The target was an isocitrate/isopropylmalate family dehydrogenase from Veillonellaceae, possibly a single domain of it.

Target sequence: MAKHIVVIPGDGIGEEITAGAVKVLEKIDEVCHIGLTFEKKPAGGTAYDLCGSPLPEDTIEAAKKADAILFGAVGGDKWDNVDPKLRPEQAVLGLRKALGLYVNLRPVKVPEVLAEYSPLKPDIVT

Starting minibinder: SETFPVSDDLILEISIEELSEKENLYKIKAILIDEDGEEETYYFYAQAFKDENGELKFFLEAYPEN

Folding the sequences together gives this model.
Amino acid sequence: MAKHIVVIPGDGIGEEITAGAVKVLEKIDEVCHIGLTFEKKPAGGTAYDLCGSPLPEDTIEAAKKADAILFGAVGGDKWDNVDPKLRPEQAVLGLRKALGLYVNLRPVKVPEVLAEYSPLKPDIVT
Amino acid sequence: SETFPVSDDLILEISIEELSEKENLYKIKAILIDEDGEEETYYFYAQAFKDENGELKFFLEAYPEN
Repeated sequence: MAKHIVVIPGDGIGEEITAGAVKVLEKIDEVCHIGLTFEKKPAGGTAYDLCGSPLPEDTIEAAKKADAILFGAVGGDKWDNVDPKLRPEQAVLGLRKALGLYVNLRPVKVPEVLAEYSPLKPDIVT
Repeated sequence: SETFPVSDDLILEISIEELSEKENLYKIKAILIDEDGEEETYYFYAQAFKDENGELKFFLEAYPEN
């Protein structure tokens, strides 16, 4: 029961954050024995530079076949003068549309104000 | 939340918050803690959906702590 993950780093810090995310997923897989496989596909400004589109058809097809998509980040000043329809941010909108995701997935940032641990700070012991 | 020993000197702590049952939307926080107590925090937003064949799939967006 292997699971296939398409990793889409995108642009800028997207490579670093998806690399960290893959590291987390690989460690989870070692513990849980899921059988994860990873396939990297381009999107955003990087993909625009490579093939003229921020969302190549190969990326869409891989995402549709995968069990999960790990999306990083798209955008950068380098592409500010590109036709708005070809700008990096179009990649995430187009991918969600192609996958049938009509719900806004805009992250909701909840303040990291933990339920203020009183003096009973957790003892995290391994 | 749950913690996992990832290696002899690395701990993984994971917590999952359901943001919307109707939309199958979740926030996942993962913390990697080394033996020196240095932490790296990763956030994911995940939405579960079914493809045209009815297979369950996930769309994850990773972003840095801030």

All structures and binding effects described here came from computation, not from experiment.

## Round 1

The starting binder, the first template, received P5F, I14E, K27I and F49K. Pro5 had grazed target Val31, Ile14 had rested on target Ile28, and Phe49 had covered target Leu99 and Leu101; binder Lys27 had no lasting contact. Predicted binding was weaker, and no reliable complex emerged. Placing charges against hydrophobic surfaces at positions 14 and 49 was a plausible cause.

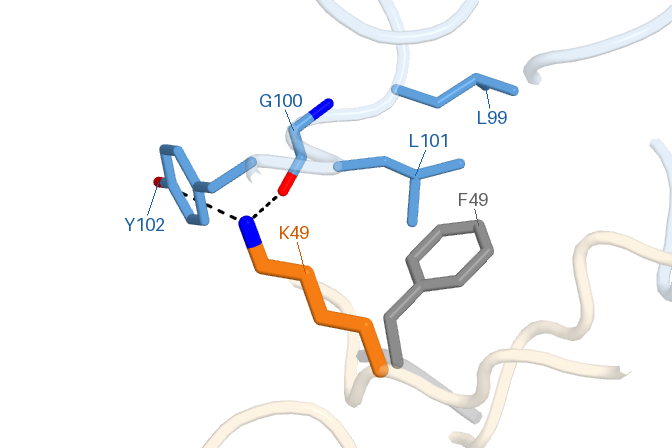
F49K near target Leu99 and Leu101, with the old side chain gray, the new one orange and target residues blue. These views use one predicted model apiece and draw its polar contacts as dashes; only those that persist from model to model count as bonds in the text.

## Round 2

F4Y and Y45N changed two binder residues that lacked steady target contacts. The modelled interaction was about as strong as before. The binder shifted, but neither new residue engaged the target, which probably explained the tolerance. The template was kept.

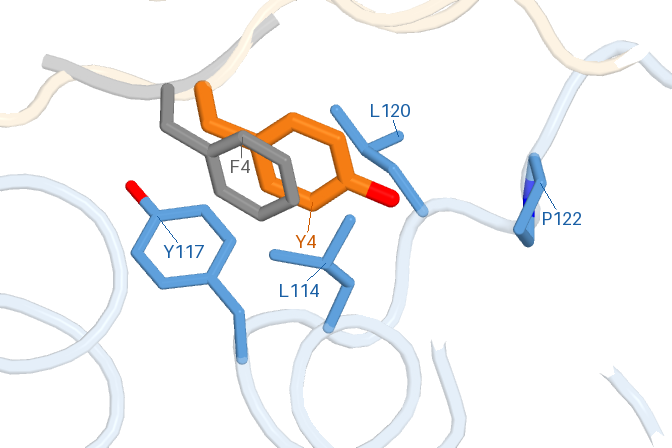
F4Y near target Leu114 and Tyr117, with the old binder superposed on the new pose.

## Round 3

V6I and Y45R altered residues with no stable contact, while F49I replaced the ring lying on target Leu99 and Leu101. The variant underperformed in silico and could not be placed with confidence. Isoleucine is hydrophobic but may have covered the leucines less well than phenylalanine, although the other mutations could have contributed.

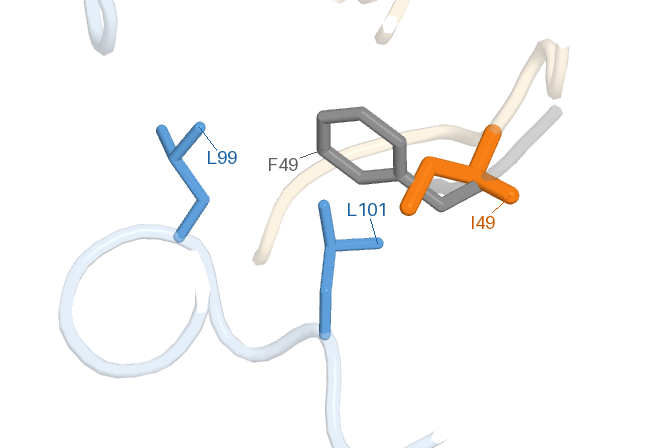
F49I beside target Leu99 and Leu101, with the variant superposed on the template's pose.

## Round 4

K57M, L60D, E61D and A62M all fell in the binder's fifth strand. Lys57 had hydrogen-bonded to the backbone of target Lys64 and Ala66. Leu60 had paired its backbone with target Ile69 and Phe71 and touched target Leu70, while Glu61 had brushed, and Ala62 had backbone-bonded to, that same Phe71.

The result was a large predicted loss, with no dependable pose. Methionine cannot reproduce lysine's side-chain hydrogen bonds, and aspartate suits a hydrophobic contact poorly, so pairing with the target's strand may have failed.

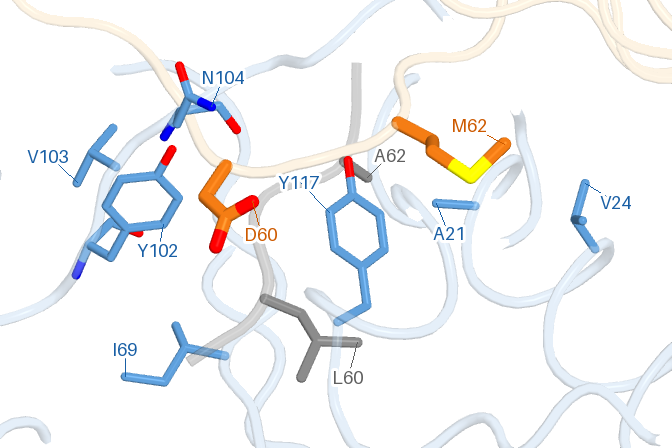
A62M and L60D, with target Ala21, Val24 and Ile69 among the residues drawn.

## Round 5

F49V shortened the side chain on target Leu99 and Leu101, and L56P replaced a residue that skimmed target Asp67. By the model, this variant was less likely to bind, and its placement was uncertain. Valine may have been too small to cover the leucines, or proline may have distorted the strand.

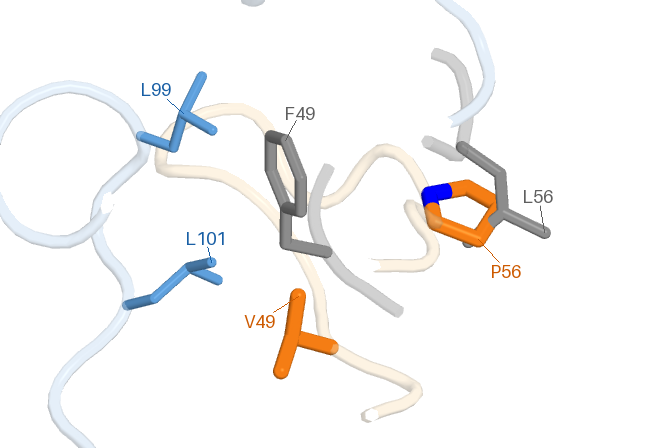
F49V and L56P, shown with target Leu99 and Leu101.

## Round 6

L32M and E61K replaced a leucine resting on target Lys23 and Val24 and a glutamate at the edge of target Phe71. Predicted binding was essentially unchanged, and the template stayed. In a shifted pose, Met32 kept the leucine's contacts, as suited a similar hydrophobic residue. Lys61 lay against target Phe71 and Gly72 and hydrogen-bonded to the glycine backbone, without evident benefit.

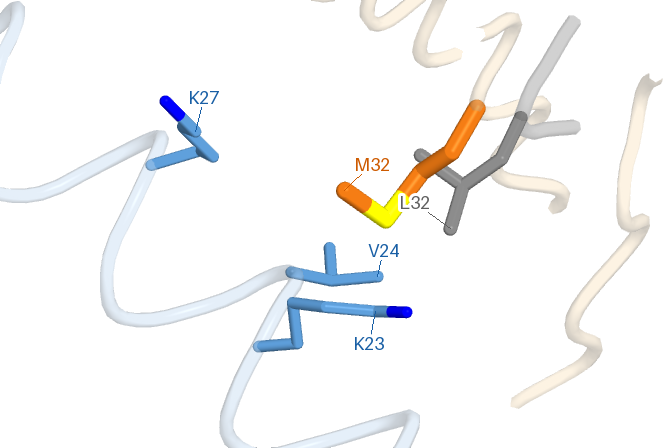
L32M beside target Lys23, Val24 and Lys27.

## Round 7

L32K changed the same leucine, and Q47L replaced a glutamine touching target Leu105. The pair performed on a par with the template in silico and was not retained. The binder moved: Lys32 made no steady contact, Leu47 met target Leu101, and Lys57 left target Ala66. A new salt bridge from binder Asp9 to target Lys27 may have helped offset the losses.

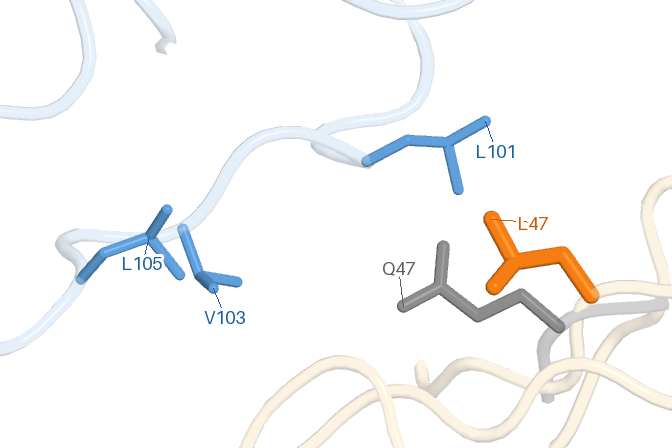
Q47L among target Leu101, Val103 and Leu105.

## Round 8

I11L altered a residue without steady contact, and F58Q one whose backbone paired with target Asp67 and Ile69. There was no clear predicted gain or loss, so the template stood. The pose shifted, Gln58 kept only the Ile69 pairing, and binder Gln47 and Lys57 lost touch with target Leu105 and Ala66, respectively. Position 58 bound through its backbone, which may explain why the ring was dispensable.

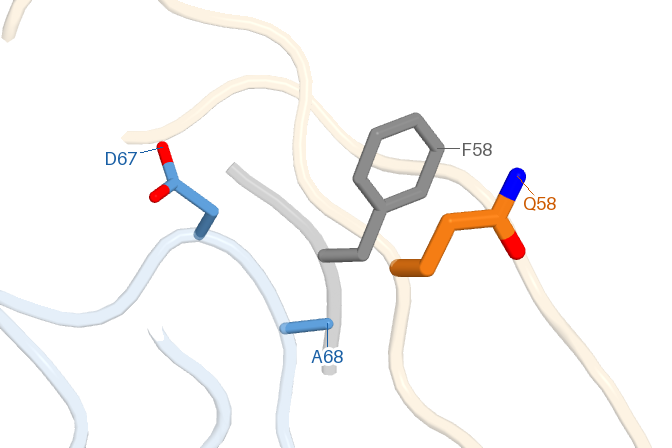
F58Q beside target Asp67 and Ala68.

## Round 9

E52Y changed a loop residue with no lasting contact, and A62P the alanine backbone-bonded to target Phe71. Predicted binding was stronger, and the variant became the template.

Pro62 gave up that hydrogen bond but nestled against target Ile17, Thr18, Ala21 and Leu70, while Tyr52 lightly touched target Ala98 and Leu99. Binder Lys57 and Pro64 lost contact with target Ala66 and Ile17, respectively. The fit of proline's compact ring between helix and strand probably outweighed these losses, though the mutations were not tested separately.

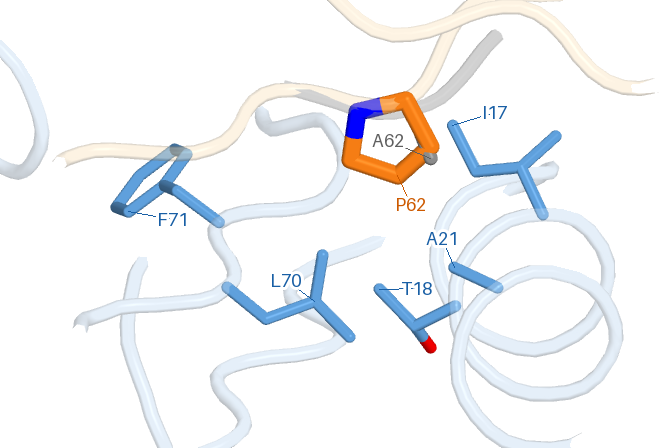
A62P among target Ile17, Thr18, Ala21 and Leu70, with the old binder superposed on the new pose.

## Round 10

E2K replaced a residue touching target Ile124, and F44L a ring lying on target Ala21 and Val24. The modelled interaction held roughly level, and the template was unchanged. Lys2 lost its contact, Leu44 only grazed target Ala21 and Leu70, and binder Phe59 and Pro64 left target Leu99 and Ile13, respectively. Position 44 apparently did not require an aromatic ring.

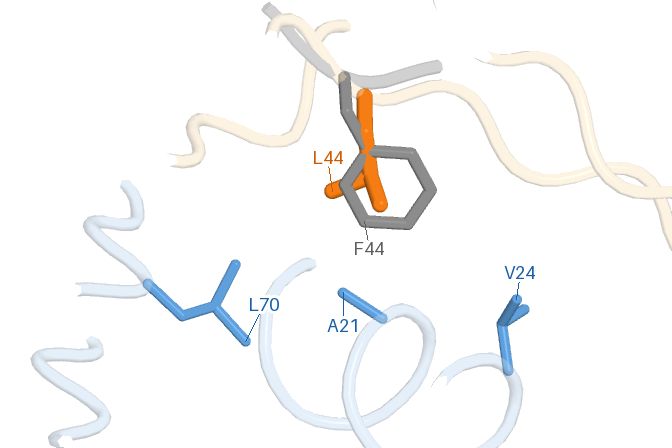
F44L near target Ala21, Val24 and Leu70.

## Round 11

A30G and L60A trimmed side chains that contacted target Val24 and Leu70, respectively. A predicted loss followed. Ala60 kept the backbone pairing with target Ile69 and Phe71, but both side-chain contacts vanished. The pose shifted, loosening binder Leu32, Phe44 and Pro62 from the target helix. Backbone hydrogen bonds seemed insufficient without hydrophobic bulk beside them, although glycine may also have destabilized its strand.

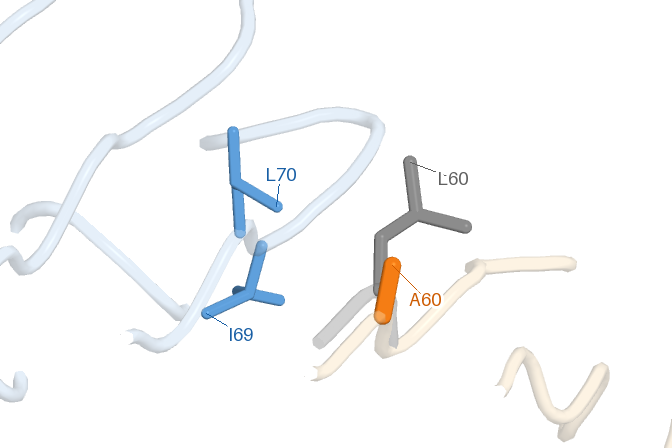
L60A beside target Ile69 and Leu70, with the old binder superposed on the new pose.

## Round 12

Y42H and F44M both faced the target helix. Tyr42 had covered target Gly20 and Val24 and hydrogen-bonded to target Lys23; Phe44 had touched target Ala21 and Val24. The variant outperformed the template in silico and replaced it.

His42 kept the Gly20 and Val24 contacts without the hydrogen bond, and Met44 rested on Ala21. Binder Phe4 and Val6 gained contacts with target Val31 and Glu30, respectively. The slimmer side chains may together have let the sheet settle better along the helix.

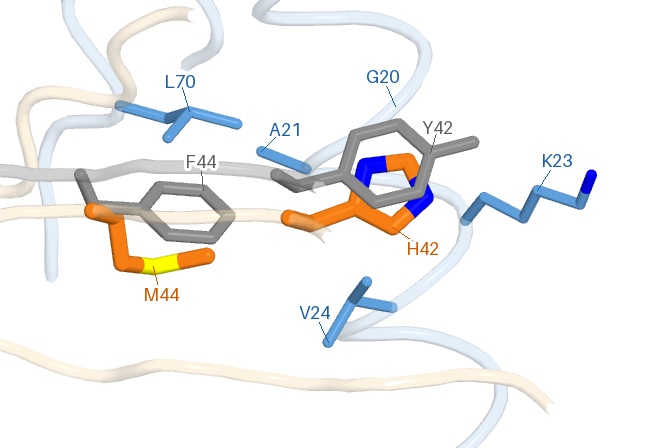
Y42H and F44M facing target Gly20, Ala21, Lys23 and Val24.

## Round 13

L25W, P62N and P64F replaced, in order, a leucine without steady contact, the proline set against target Ile17, Thr18, Ala21 and Leu70, and the proline on target Ile13. Predicted binding was much weaker.

Asn62 retained only Ile17, Phe64 made no stable contact, and Trp25 merely brushed target Arg96. The binder slid, trading contacts of its Phe4 and Val6 for those of Ser7 and Asp9, including a salt bridge to target Lys27. Polar asparagine probably suited the largely nonpolar niche poorly.

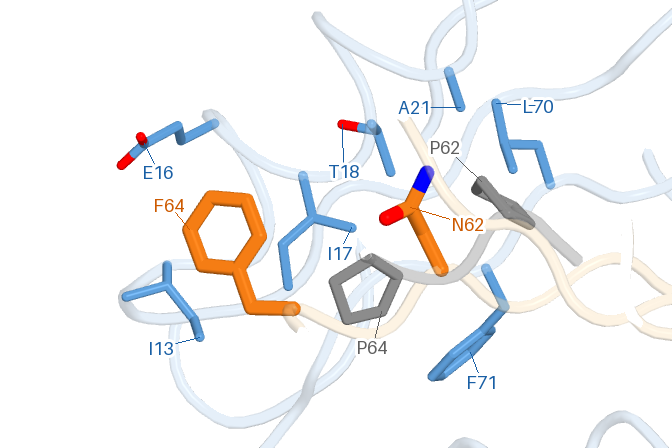
P62N and P64F near target Ile13, Ile17, Thr18, Ala21 and Leu70.

## Round 14

E18K and Y45F changed residues lacking steady contacts. K57I removed the amine bonded to the backbone of target Lys64 and Ala66, and P62K replaced the proline between helix and strand. The model rated this variant far less likely to bind and found no trustworthy pose. Losing the lysine's hydrogen bonds, crowding a long charged chain into the proline's niche, or both could have been responsible.

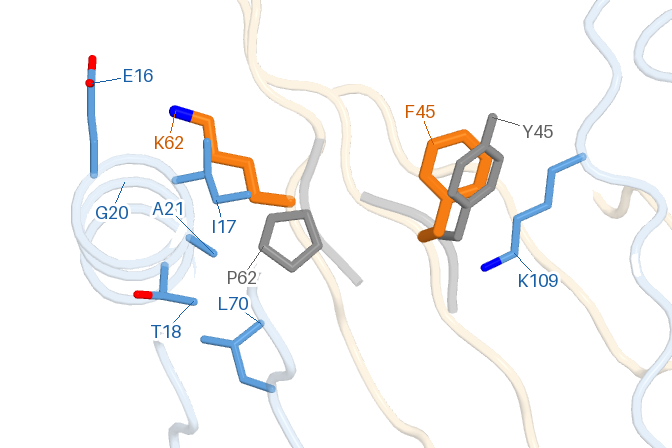
P62K and Y45F, with target Ile17, Thr18, Ala21 and Leu70 drawn and the variant superposed on the template's pose.

## Round 15

P5R, E38N and L60I were tested together. Pro5 had grazed target Val31, Glu38 had no stable contact, and Leu60 had paired with target Ile69 and Phe71 while touching target Leu70. The modelled interaction got stronger, and all three were carried forward. The contacts at these positions were unchanged and did not explain the gain. Isoleucine's preference for strands may have steadied the pairing.

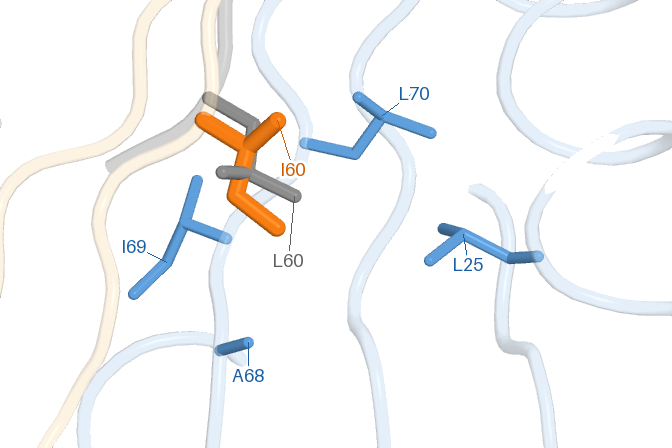
L60I near target Leu25, Ala68, Ile69 and Leu70.

## Round 16

V6L enlarged a residue lying against target Lys27, Glu30 and Val31, and E23I changed a loop residue that by then had no steady contact. The variant underperformed in silico. Ile23 reached target Leu105, but Leu6 lost target Glu30 and binder Phe4 lost target Val31. The larger leucine may have disturbed the first strand's fit against the helix.

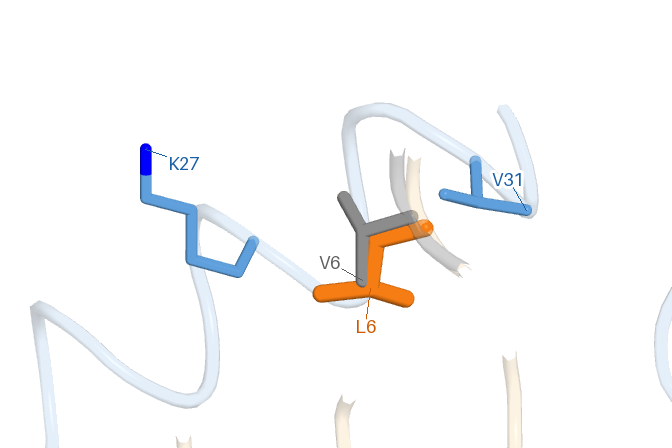
V6L beside target Lys27 and Val31, with the old binder superposed on the new pose.

## Round 17

V6I, I16W, I60R and E61Q came next. Val6 had contacted the target helix, Ile16 had skimmed target Ile124, Ile60 had paired with the target strand and touched its Leu70, and Glu61 now formed a salt bridge with target Arg96. The predicted loss was large, and no credible complex formed. A charge at hydrophobic position 60 was a likely contributor, as was removal of the salt bridge.

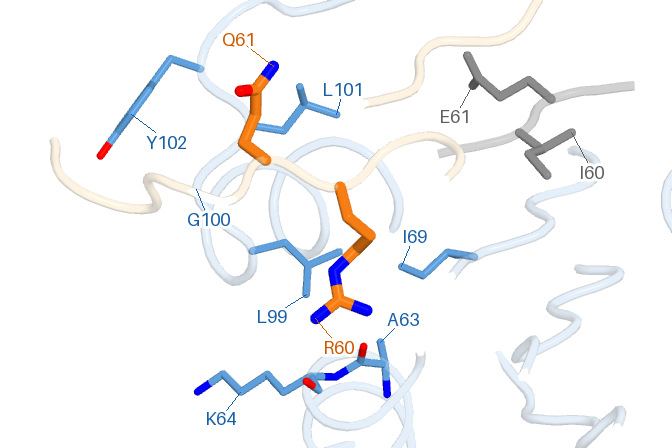
I60R and E61Q, with target Ile69, Leu99 and Leu101 drawn and the variant superposed on the template's pose.

## Round 18

E21K, E23Y and A46L altered residues without lasting contacts, and Y63F one that lightly touched target Ile17. By the model, the variant was more likely to bind, and it became the template. The pose shifted, yet none of the new residues held a steady target contact, leaving the gain unexplained. An indirect effect on the binder's shape or charge was possible.

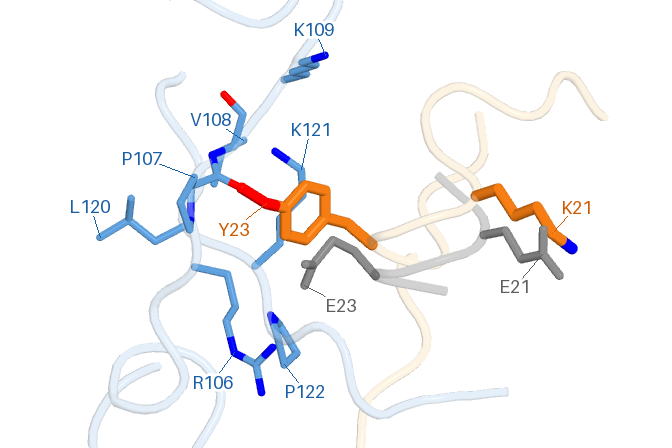
E23Y and E21K near target Arg106, Pro107, Val108 and Lys109.

## Round 19

Y23E restored glutamate at a position without steady contact, and F49E replaced the ring on target Leu99 and Leu101. Predicted binding was weaker. Glu23 made no stable contact, while Glu49 formed a salt bridge with target Arg96 and kept Leu101 but lost Leu99. The binder shifted, rearranging the hydrogen bonds of its Tyr52 and Lys57 and drawing its Phe59 off target Leu101. The salt bridge apparently could not replace aromatic packing, though the reversal at position 23 may also have mattered.

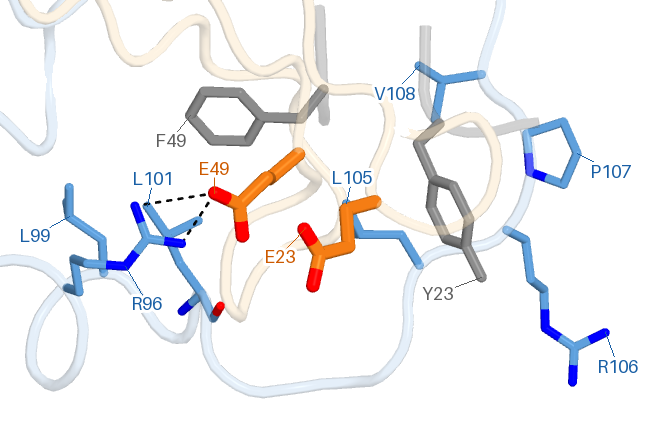
F49E and Y23E, shown with target Arg96, Leu99, Leu101 and Leu105.

## Final design

The best design was the round 18 variant, which combined the mutations of rounds 9, 12, 15 and 18. Its predicted binding was much stronger than that of the starting binder, and its interface was modelled with confidence.

Final sequence: SETFRVSDDLILEISIEELSKKYNLYKIKAILIDEDGNEETHYMYLQAFKDYNGELKFFIEPFPEN

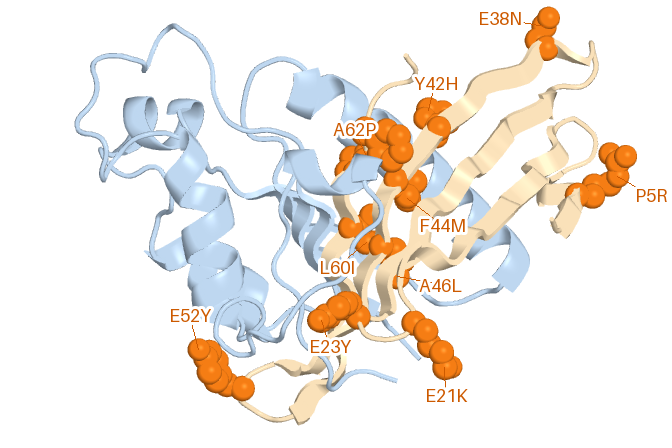
The final complex, with the target pale blue, the binder pale orange and side chains that differ from the start as orange spheres.

## What the target favored

The predictions favored a binder strand, residues 58 to 60, paired with the backbone of target Asp67, Ile69 and Phe71 and supported by hydrophobic side chains. Binder Ile60 touched target Leu70, and compact Pro62 fitted between that leucine and the helix. Binder Phe49, Tyr52 and Phe59 covered the patch around target Leu99 and Leu101. At the margins, binder Lys57 bonded to the backbone of target Lys64 and Ala66, and binder Glu40 and Glu61 formed salt bridges with target Lys23 and Arg96, respectively.

Along the target helix from Gly20 to Val31, the model favored moderate, mostly nonpolar side chains, including binder Val6, Leu12, Ile14, Ala30, His42 and Met44. Binder positions 32, 58 and 61 tolerated some change.

Predicted losses accompanied every replacement of binder Phe49, Lys57 or Val6, a charged or very small residue at position 60, and a long or polar one at position 62. These mutations always came with others, so the patterns were inferences, but they argued against trading hydrophobic fit for an added charge.